Designing a minibinder against mitochondrial glutaredoxin-2

The target was mitochondrial glutaredoxin-2 from Podocopida: MGTASSQLDPEVTEKVSRDVNDLISKHRVVIFAKNICPYCHMAKNVFIEMNEAYHWVDLSKRPDGREMQYFLADLTGQSTVPRVFVNGKCIGGGQETQELYKKGILQNLLNQS

The starting design was a helical minibinder of 71 residues: GEQEEALARERERLYPIFYELMKDGGQAEGDAFQDRMDEEAGFDEEAQMRMFAAFVMRMRRRYLRRRAAAQ

Predicted starting complex, target first:
Amino acid sequence: MGTASSQLDPEVTEKVSRDVNDLISKHRVVIFAKNICPYCHMAKNVFIEMNEAYHWVDLSKRPDGREMQYFLADLTGQSTVPRVFVNGKCIGGGQETQELYKKGILQNLLNQS
Amino acid sequence: GEQEEALARERERLYPIFYELMKDGGQAEGDAFQDRMDEEAGFDEEAQMRMFAAFVMRMRRRYLRRRAAAQ
């Protein structure tokens, strides 16, 4: 744990935590992404192919995007995008999403609440 | 609009190349590049695309040189 995280604005950090938790509880599928990111679009295309609604959060368009990515790293153990959540649980990035889809597992995860 | 369509065309051109490069062991460099892009381009999508295109083409040139040297 570094002192750099203690230098962050605590109000921004608390708001980001609340926003992330709200998003993943409100939406069946949330993709925390950057619009430039190829693996983010790989994840999105899986849900498009399945005709499954998804909530796309473009971190590159948010003033708090860096802080949100840091919080997601703490939450999931990985700092990269995409971070894909299904029914409130992180299933990984774009490659993991595609693998779960190919195996038929993603379909089962979408049906659990 | 016109800018979103141009960005989409660039993604269609560059993403297949990027995916092939990542299969050949470029993931660590891809991760490091993403951090650099975040710091330098910030929220500017055109700057992001320029940096991404340059990165992809540089990695592709390196990949091709390594393949030629191995043969």
């Amino acid at each position: 744990m570094g002192t750099a995280s203690s230098q962050l604005d605590p109000e921004v950090t608390e708001k980001v935590s609340r926003d992330v938790n709200d998003l993943i509880s409100k939406h069946r599928v949330v993709i925390f992404a950057k619009n430039i990111c190829p693996y983010c679009h790989m994840a999105k295309n899986v849900f498009i192919e399945m005709n499954e609604a998804y909530h796309w959060v473009d971190l590159s368009k948010r003033p708090d995007g860096r802080e949100m990515q840091y919080f997601l790293a703490d939450l999931t153990g990985q700092s990269t995008v995409p971070r894909v959540f299904v029914n409130g649980k992180c299933i990984g990035g774009g490659q993991e999403t595609q693998e779960l889809y190919k195996k038929g597992i993603l379909q089962n995860l979408l049906n659990q609440s | 609009g016109e800018q979103e369509e141009a960005l989409a065309r660039e993604r269609e051109r560059l993403y297949p190349i990027f995916y092939e490069l990542m299969k050949d062991g470029g993931q660590a460099e891809g991760d490091a590049f993403q951090d650099r892009m975040d710091e330098e381009a910030g929220f500017d999508e055109e700057a992001q695309m320029r940096m991404f295109a340059a990165f992809v083409m540089r990695m592709r040139r390196r990949y091709l040189r390594r393949r030629a040297a191995a043969q």

The site lay around the target's Cys37-Pro38-Tyr39-Cys40 motif. A loop carrying Lys34, Asn35 and Ile36 led into a helix displaying Pro38, Tyr39, His41 and Met42, with Asp58, Ser60, Lys61 and Arg66 forming a polar flank. The binder approached this surface with three helices. Every structure and binding effect described here was computed, and none was measured. Each candidate was built on the current lead, initially the starting design, and compared with it.

1. The first replacement was p.Gln34Met, in the binder's second helix, where glutamine only grazed the target's Lys34 and Val81. Predicted affinity was higher. Methionine packed against the target's Cys37 and Pro38, and binder Tyr15 gained a hydrogen bond to the backbone of target Asn35. A flexible, nonpolar side chain probably suited this hydrophobic spot better than an amide. The candidate became the current lead.

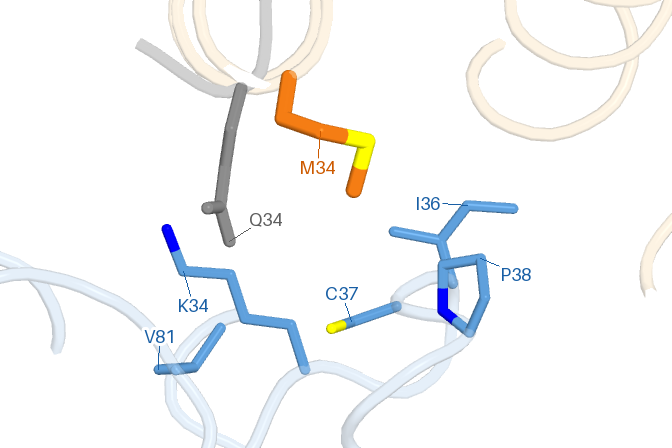
Binder p.Gln34Met near target Lys34, Cys37, Pro38 and Val81, with the old side chain gray, the new one orange and target residues blue. The close-ups each come from a single predicted structure, whose polar contacts are dashed; the text follows the consensus of the predictions, so the two can differ.

2. Next, p.Arg11Tyr in the first helix was paired with p.Asp38Ser in the second. Arg11 had rested against the target's His41, and Asp38 had formed a salt bridge with its Lys34. Predicted binding was much weaker, and the pair was dropped. The binder could not be placed reliably, leaving no new contacts to read. Either lost interaction might have contributed.

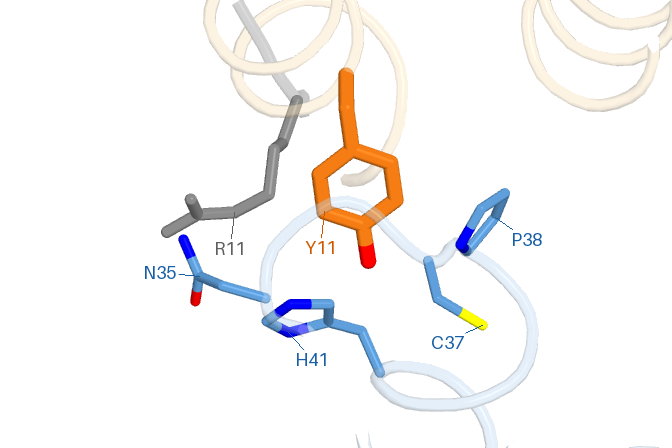
Binder p.Arg11Tyr, with target Asn35, Cys37, Pro38 and His41.

3. This candidate combined p.Arg11Asn with p.Phe52Tyr. Besides the arginine beside target His41, it altered a third-helix ring that lay on the target's Ile36 and Pro38. The combination was predicted to be severely damaging and was not kept. Again, no trustworthy arrangement emerged. Asparagine may have been too short to reach His41, or the added hydroxyl may have fitted poorly against nonpolar side chains.

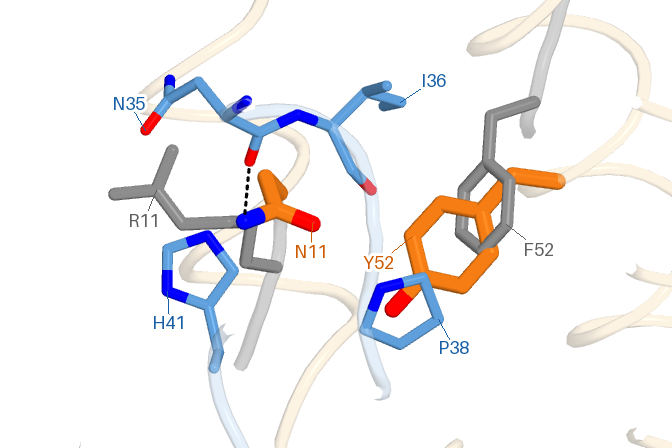
Binder p.Arg11Asn and p.Phe52Tyr, with target Asn35, Ile36, Pro38 and His41.

4. Three replacements came together: p.Arg11Leu, p.Gln48Asn and p.Phe52Tyr. Arg11 had contacted target His41, while Gln48 and Phe52 had both leaned on target Ile36, the latter also on Pro38. Predicted affinity was far lower, so the current lead stood. The modelled complex was too uncertain to interpret. Candidates 2 to 4 all removed Arg11, which suggested that it mattered, although it was never changed alone.

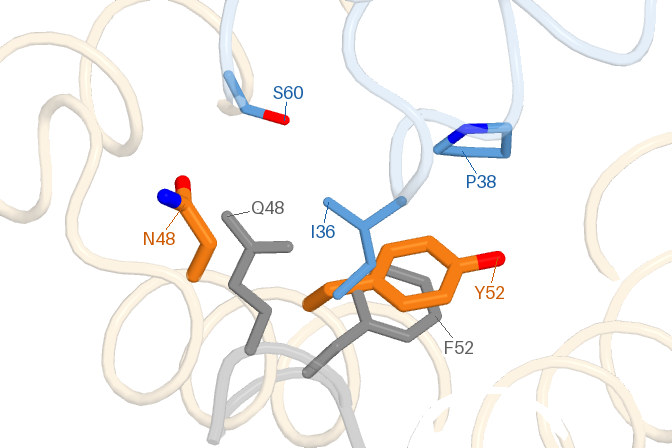
Binder p.Phe52Tyr and p.Gln48Asn, with target Ile36, Pro38 and Ser60.

5. The replacements p.Tyr15Phe and p.Gly30Tyr affected the first and second helices. Tyr15 had hydrogen-bonded to the backbone of the target's Asn35 and Ile36 and packed on its Pro38 and His41, whereas Gly30 had no stable contact. Together they were predicted to boost binding greatly. Phe15 gave up the hydrogen bonds but lay against target Ile36, Cys37, Pro38 and His41. Tyr30 covered target Pro38 and Tyr39, and binder Gln27 now packed on and hydrogen-bonded to Tyr39. Broader burial of the motif was the likely benefit, though neither replacement could be credited separately. Both entered the current lead.

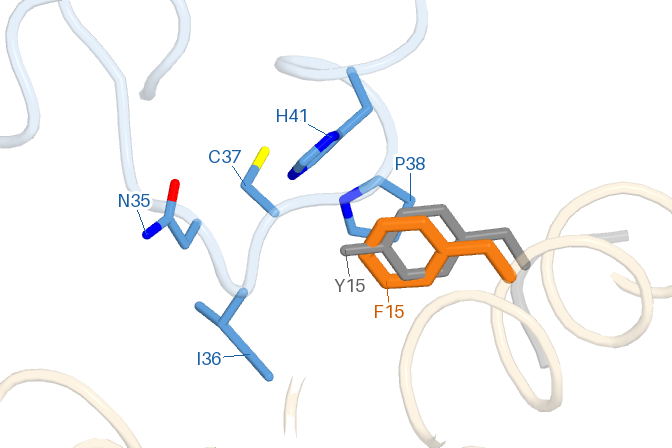
Binder p.Tyr15Phe, with target Asn35, Ile36, Cys37, Pro38 and His41.

6. The next candidate carried p.Tyr30Leu, p.Met37Ser and p.Phe43His. Tyr30 had covered the target's Pro38 and Tyr39, Met37 had touched its Ile36, and Phe43, in a binder loop, had met its Ser60 and Pro63. The set was predicted to be harmful and was discarded. Leu30 reached only Tyr39, Ser37 lost touch with the target, and His43 packed on Ser60 and hydrogen-bonded to its backbone. Binder Phe33 and Met34 picked up contacts with target Ile36, but Phe15 left target Cys37 and Gln27 lost its hydrogen bond. Thinner coverage of the motif plausibly outweighed the gains.

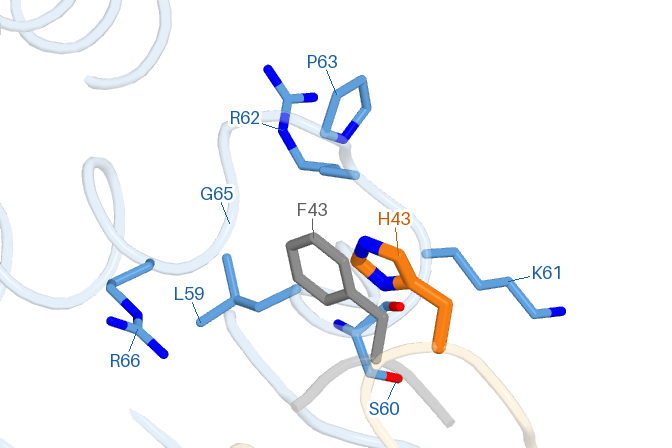
Binder p.Phe43His, with target Ser60, Lys61, Arg62 and Pro63.

7. Here p.Tyr19Phe accompanied p.Phe43Ser and p.Tyr63Arg. Tyr19, in the first helix, had packed on the target's Pro38 and Met42 and hydrogen-bonded to the Pro38 backbone. Phe43 had lain on target Ser60 and Pro63, and Tyr63, in the third helix, had no lasting contact. Predicted binding was stronger, and all three were carried forward. Phe19 lost the hydrogen bond but added target Tyr39 to its packing partners, Ser43 merely brushed Ser60, and Arg63 stayed clear of the target. The loop's aromatic ring thus seemed dispensable, but the contacts did not establish which replacement helped.

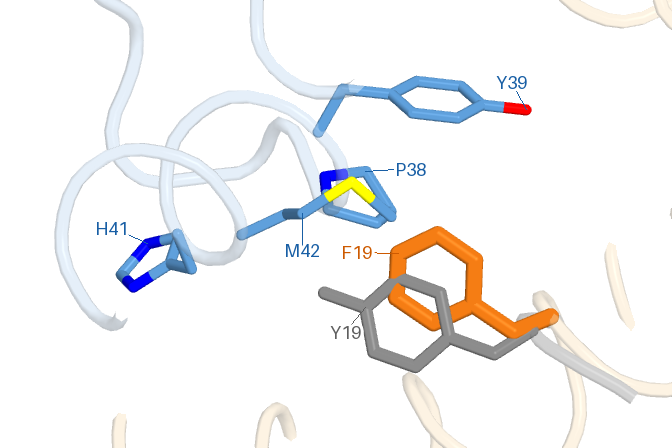
Binder p.Tyr19Phe, with target Pro38, Tyr39, His41 and Met42.

8. A single replacement, p.Ala8Lys, changed a first-helix residue with no regular partner on the target. It was predicted to be harmless but brought no gain, so the current lead remained. Lysine found no partner either, presumably because the position lay outside the interface.

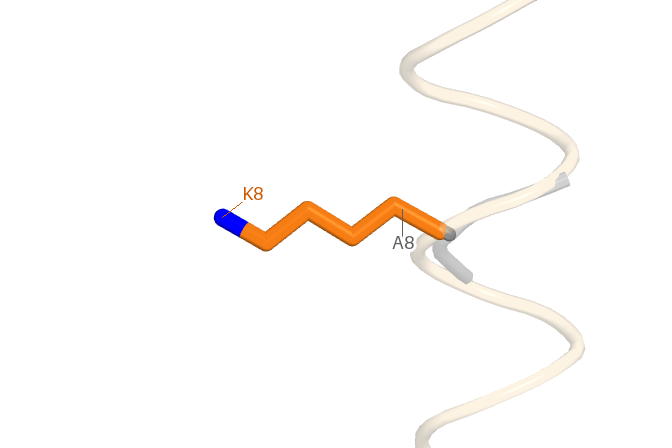
Binder p.Ala8Lys, with no target residue near enough to draw.

9. This candidate joined p.Phe19Val, p.Met34Asp and p.Gln48Ser. Phe19 had spanned the target's Pro38, Tyr39 and Met42, and Gln48 had packed on its Ile36. Met34 by now only skimmed target Lys34, Ile36, Cys37 and Val81. The replacements were predicted to diminish binding sharply and were rejected. Val19 and Asp34 made no steady contacts, Ser48 scarcely reached Ile36, and binder Tyr30 came away from target Pro38. Shorter side chains probably left the hydrophobic patch uncovered, and a carboxylate beside it may have added a cost.

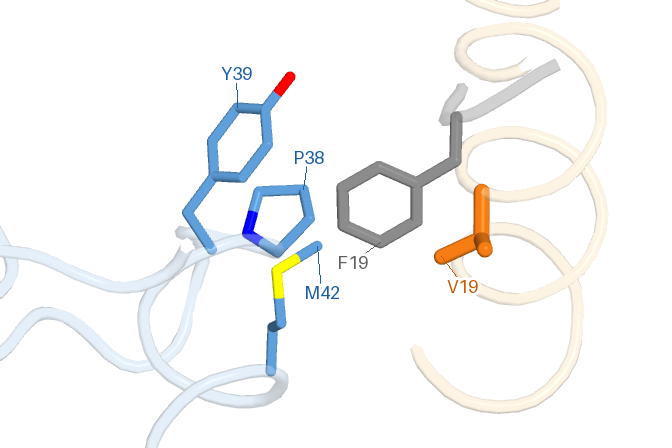
Binder p.Phe19Val, with target Pro38, Tyr39 and Met42.

10. The replacements were p.Asp38Glu, p.Gly42Gln and p.Met49Ser. Asp38 had paired with target Lys34, the loop residue Gly42 had grazed target Ser60, and Met49, in the third helix, had packed on target Ile36. Predicted affinity was lower, and none was retained. Glu38 preserved the salt bridge, but Gln42 held no contact and Ser49 hardly met Ile36. Binder Arg11 moved from target His41 to Ile36, Phe15 lost Ile36, and Glu45 lost its hydrogen bond to target Asn35. Removing the methionine or the flexible glycine may have shifted how the binder sat.

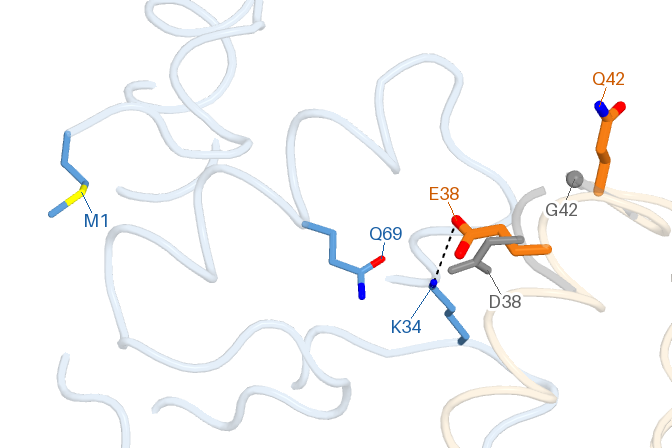
Binder p.Asp38Glu and p.Gly42Gln, with target Met1, Lys34 and Gln69.

11. In the second helix, p.Asp35Pro was combined with p.Asp38Ser. Asp35 had no consistent target contact, while Asp38 supplied the salt bridge to target Lys34. The pair was predicted to be tolerated, with no advantage, and the current lead was unchanged. Pro35 made no contact, and Ser38 hydrogen-bonded to Lys34. A neutral polar partner apparently sufficed there. This pointed toward p.Arg11Tyr as the problem in candidate 2, although the background had since changed.

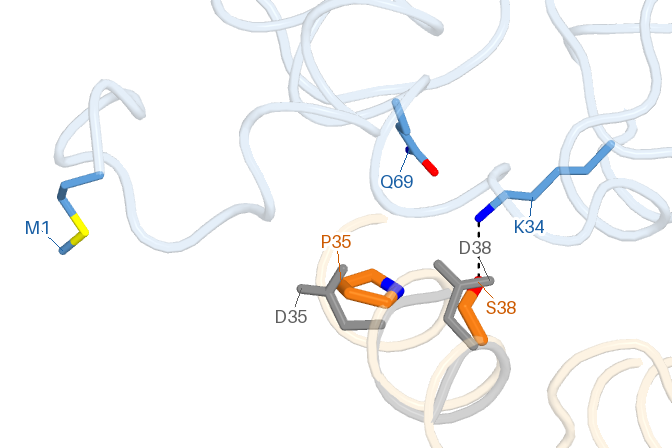
Binder p.Asp38Ser and p.Asp35Pro, with target Met1, Lys34 and Gln69.

12. Next came p.Tyr30Ile, p.Asp35Trp and p.Phe52Glu. Tyr30 had lain over the target's Pro38 and Tyr39, Phe52 over its Ile36 and Pro38, and Asp35 had no fixed partner. Predicted binding was far weaker, and the candidate was set aside. No dependable binding position was found. Losing both rings around Pro38 while bringing a charge to a nonpolar surface was a plausible cause, though the bulky tryptophan could not be excluded.

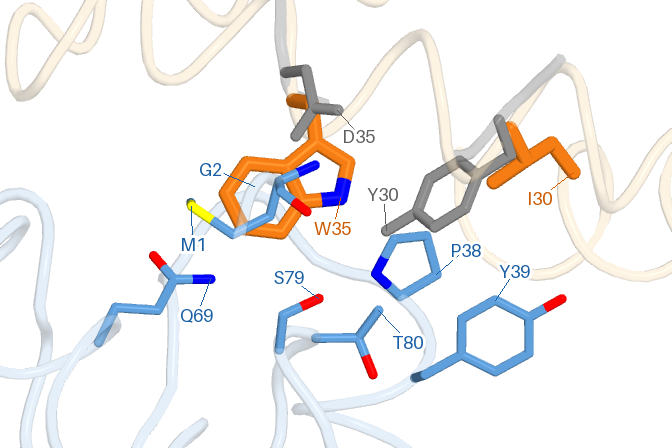
Binder p.Tyr30Ile and p.Asp35Trp, overlaid on the earlier design's pose, with target Pro38, Tyr39, Ser79 and Thr80.

13. The replacement p.Phe19Tyr restored the original residue, alongside p.Asp35Leu. Phe19 had contacted target Pro38, Tyr39 and Met42, and Asp35 nothing steadily. Predicted affinity was essentially unchanged, so the current lead stayed. Tyr19 regained its hydrogen bond to the Pro38 backbone but no longer packed on Tyr39, while Leu35 remained free of the target. Either ring seemed adequate, which cautioned against crediting p.Tyr19Phe alone for the gain in candidate 7.

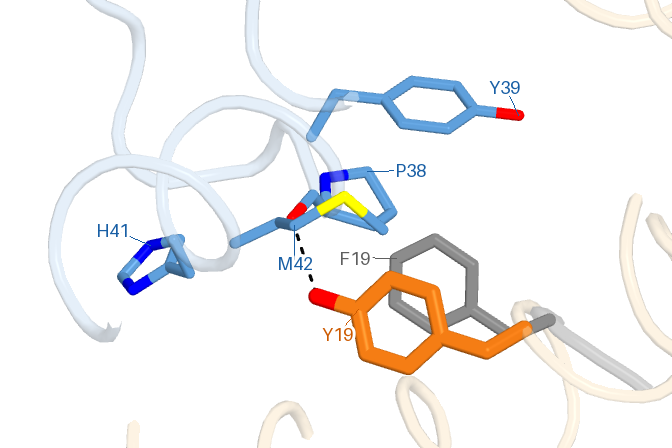
Binder p.Phe19Tyr, with target Pro38, Tyr39, His41 and Met42.

14. This candidate contained p.Phe18Leu, p.Asp31Ala and p.Asp35Ser. Phe18, in the first helix, had packed on the target's Pro38 and Tyr39. Asp31 had only brushed target Thr80, and Asp35 had no stable contact. The trio was predicted to diminish binding and was not adopted. Leu18 kept Pro38 but lost Tyr39, and neither Ala31 nor Ser35 engaged the target. The missing ring was the likeliest explanation, although removing two negative charges might also have mattered.

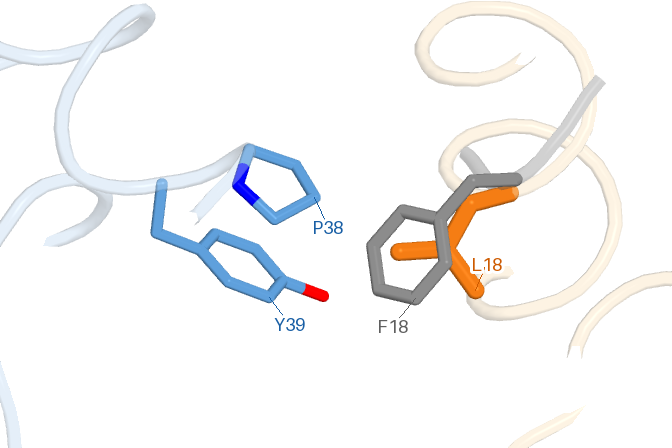
Binder p.Phe18Leu, with target Pro38 and Tyr39.

15. On its own, p.Phe52Met replaced the ring lying against the target's Ile36 and Pro38. It was predicted to be tolerated, neither helping nor hurting, and the current lead kept phenylalanine. Methionine packed on the same residues, suggesting that this position needed nonpolar bulk more than aromaticity.

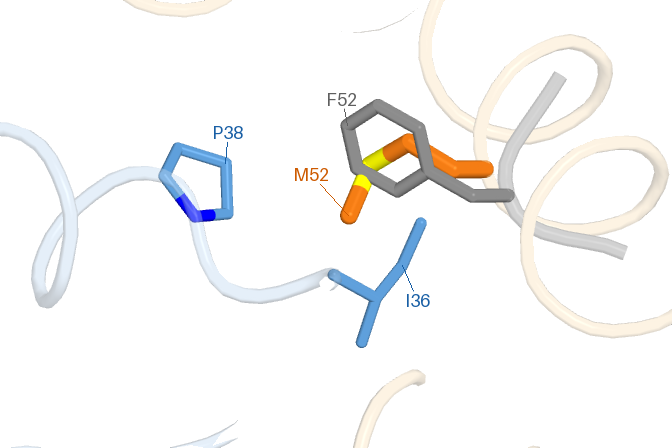
Binder p.Phe52Met, with target Ile36 and Pro38.

16. The replacement p.Phe18His exchanged the ring that rested on target Pro38 and Tyr39. Predicted binding was about the same, and the current lead was retained. Histidine maintained both contacts and added a hydrogen bond to Tyr39. Unlike leucine, a flat ring apparently still reached the tyrosine, while the new bond may only have repaid the cost of burying a polar group.

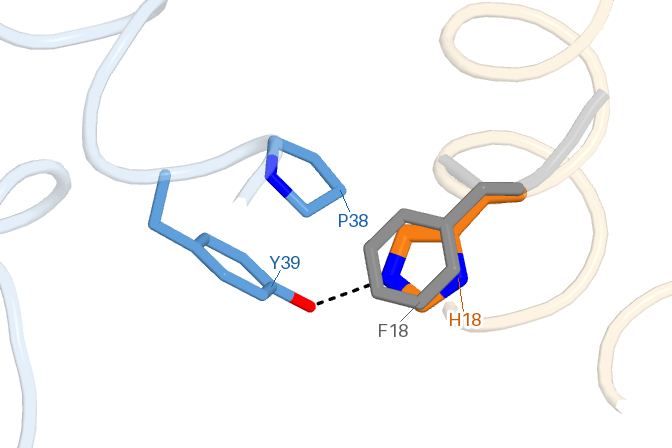
Binder p.Phe18His, with target Pro38 and Tyr39.

The best design was candidate 7, carrying p.Tyr15Phe, p.Tyr19Phe, p.Gly30Tyr, p.Gln34Met, p.Phe43Ser and p.Tyr63Arg. Its predicted binding was far stronger than that of the starting design, and its interface was modelled with confidence.

Its sequence was: GEQEEALARERERLFPIFFELMKDGGQAEYDAFMDRMDEEAGSDEEAQMRMFAAFVMRMRRRRLRRRAAAQ

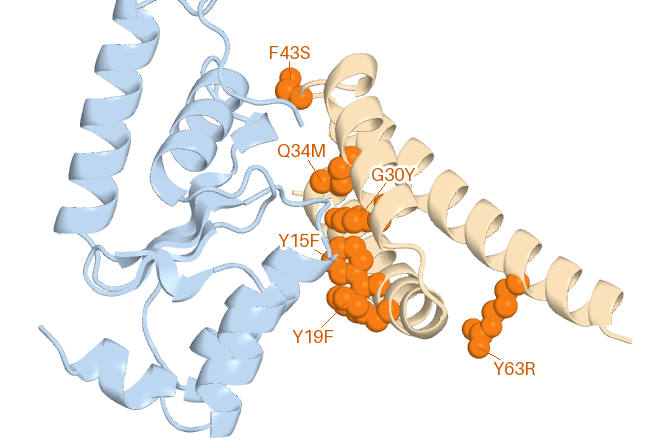
The whole final complex, with the target pale blue, the binder pale orange and side chains that differ from the start as orange spheres.

Overall, the predictions favored a hydrophobic cover over the target's Ile36, Pro38 and Tyr39. On the binder, this meant rings at positions 15, 18, 19 and 30: phenylalanine at 15, phenylalanine or histidine at 18, phenylalanine or tyrosine at 19, and tyrosine at 30. Methionine was preferred to glutamine at 34, despite only light contact in the final model. Binder Met37, Gln48, Met49 and either phenylalanine or methionine at 52 enclosed target Ile36.

At the rim, the predictions favored keeping binder Arg11 beside target His41 and a polar partner, aspartate or serine, at binder position 38 for target Lys34. In the final model, binder Glu39 paired with target Arg66, and binder Glu45 engaged target Asn35 and Lys61 despite the nearby like charge of target Asp58; neither glutamate was varied. Binder positions 8 and 35 appeared permissive, and 43 needed no ring. The changes to avoid, judging mostly from combined replacements, were removing Arg11, shortening the side chains around the target's Ile36 and Pro38, and placing acidic residues against that nonpolar patch.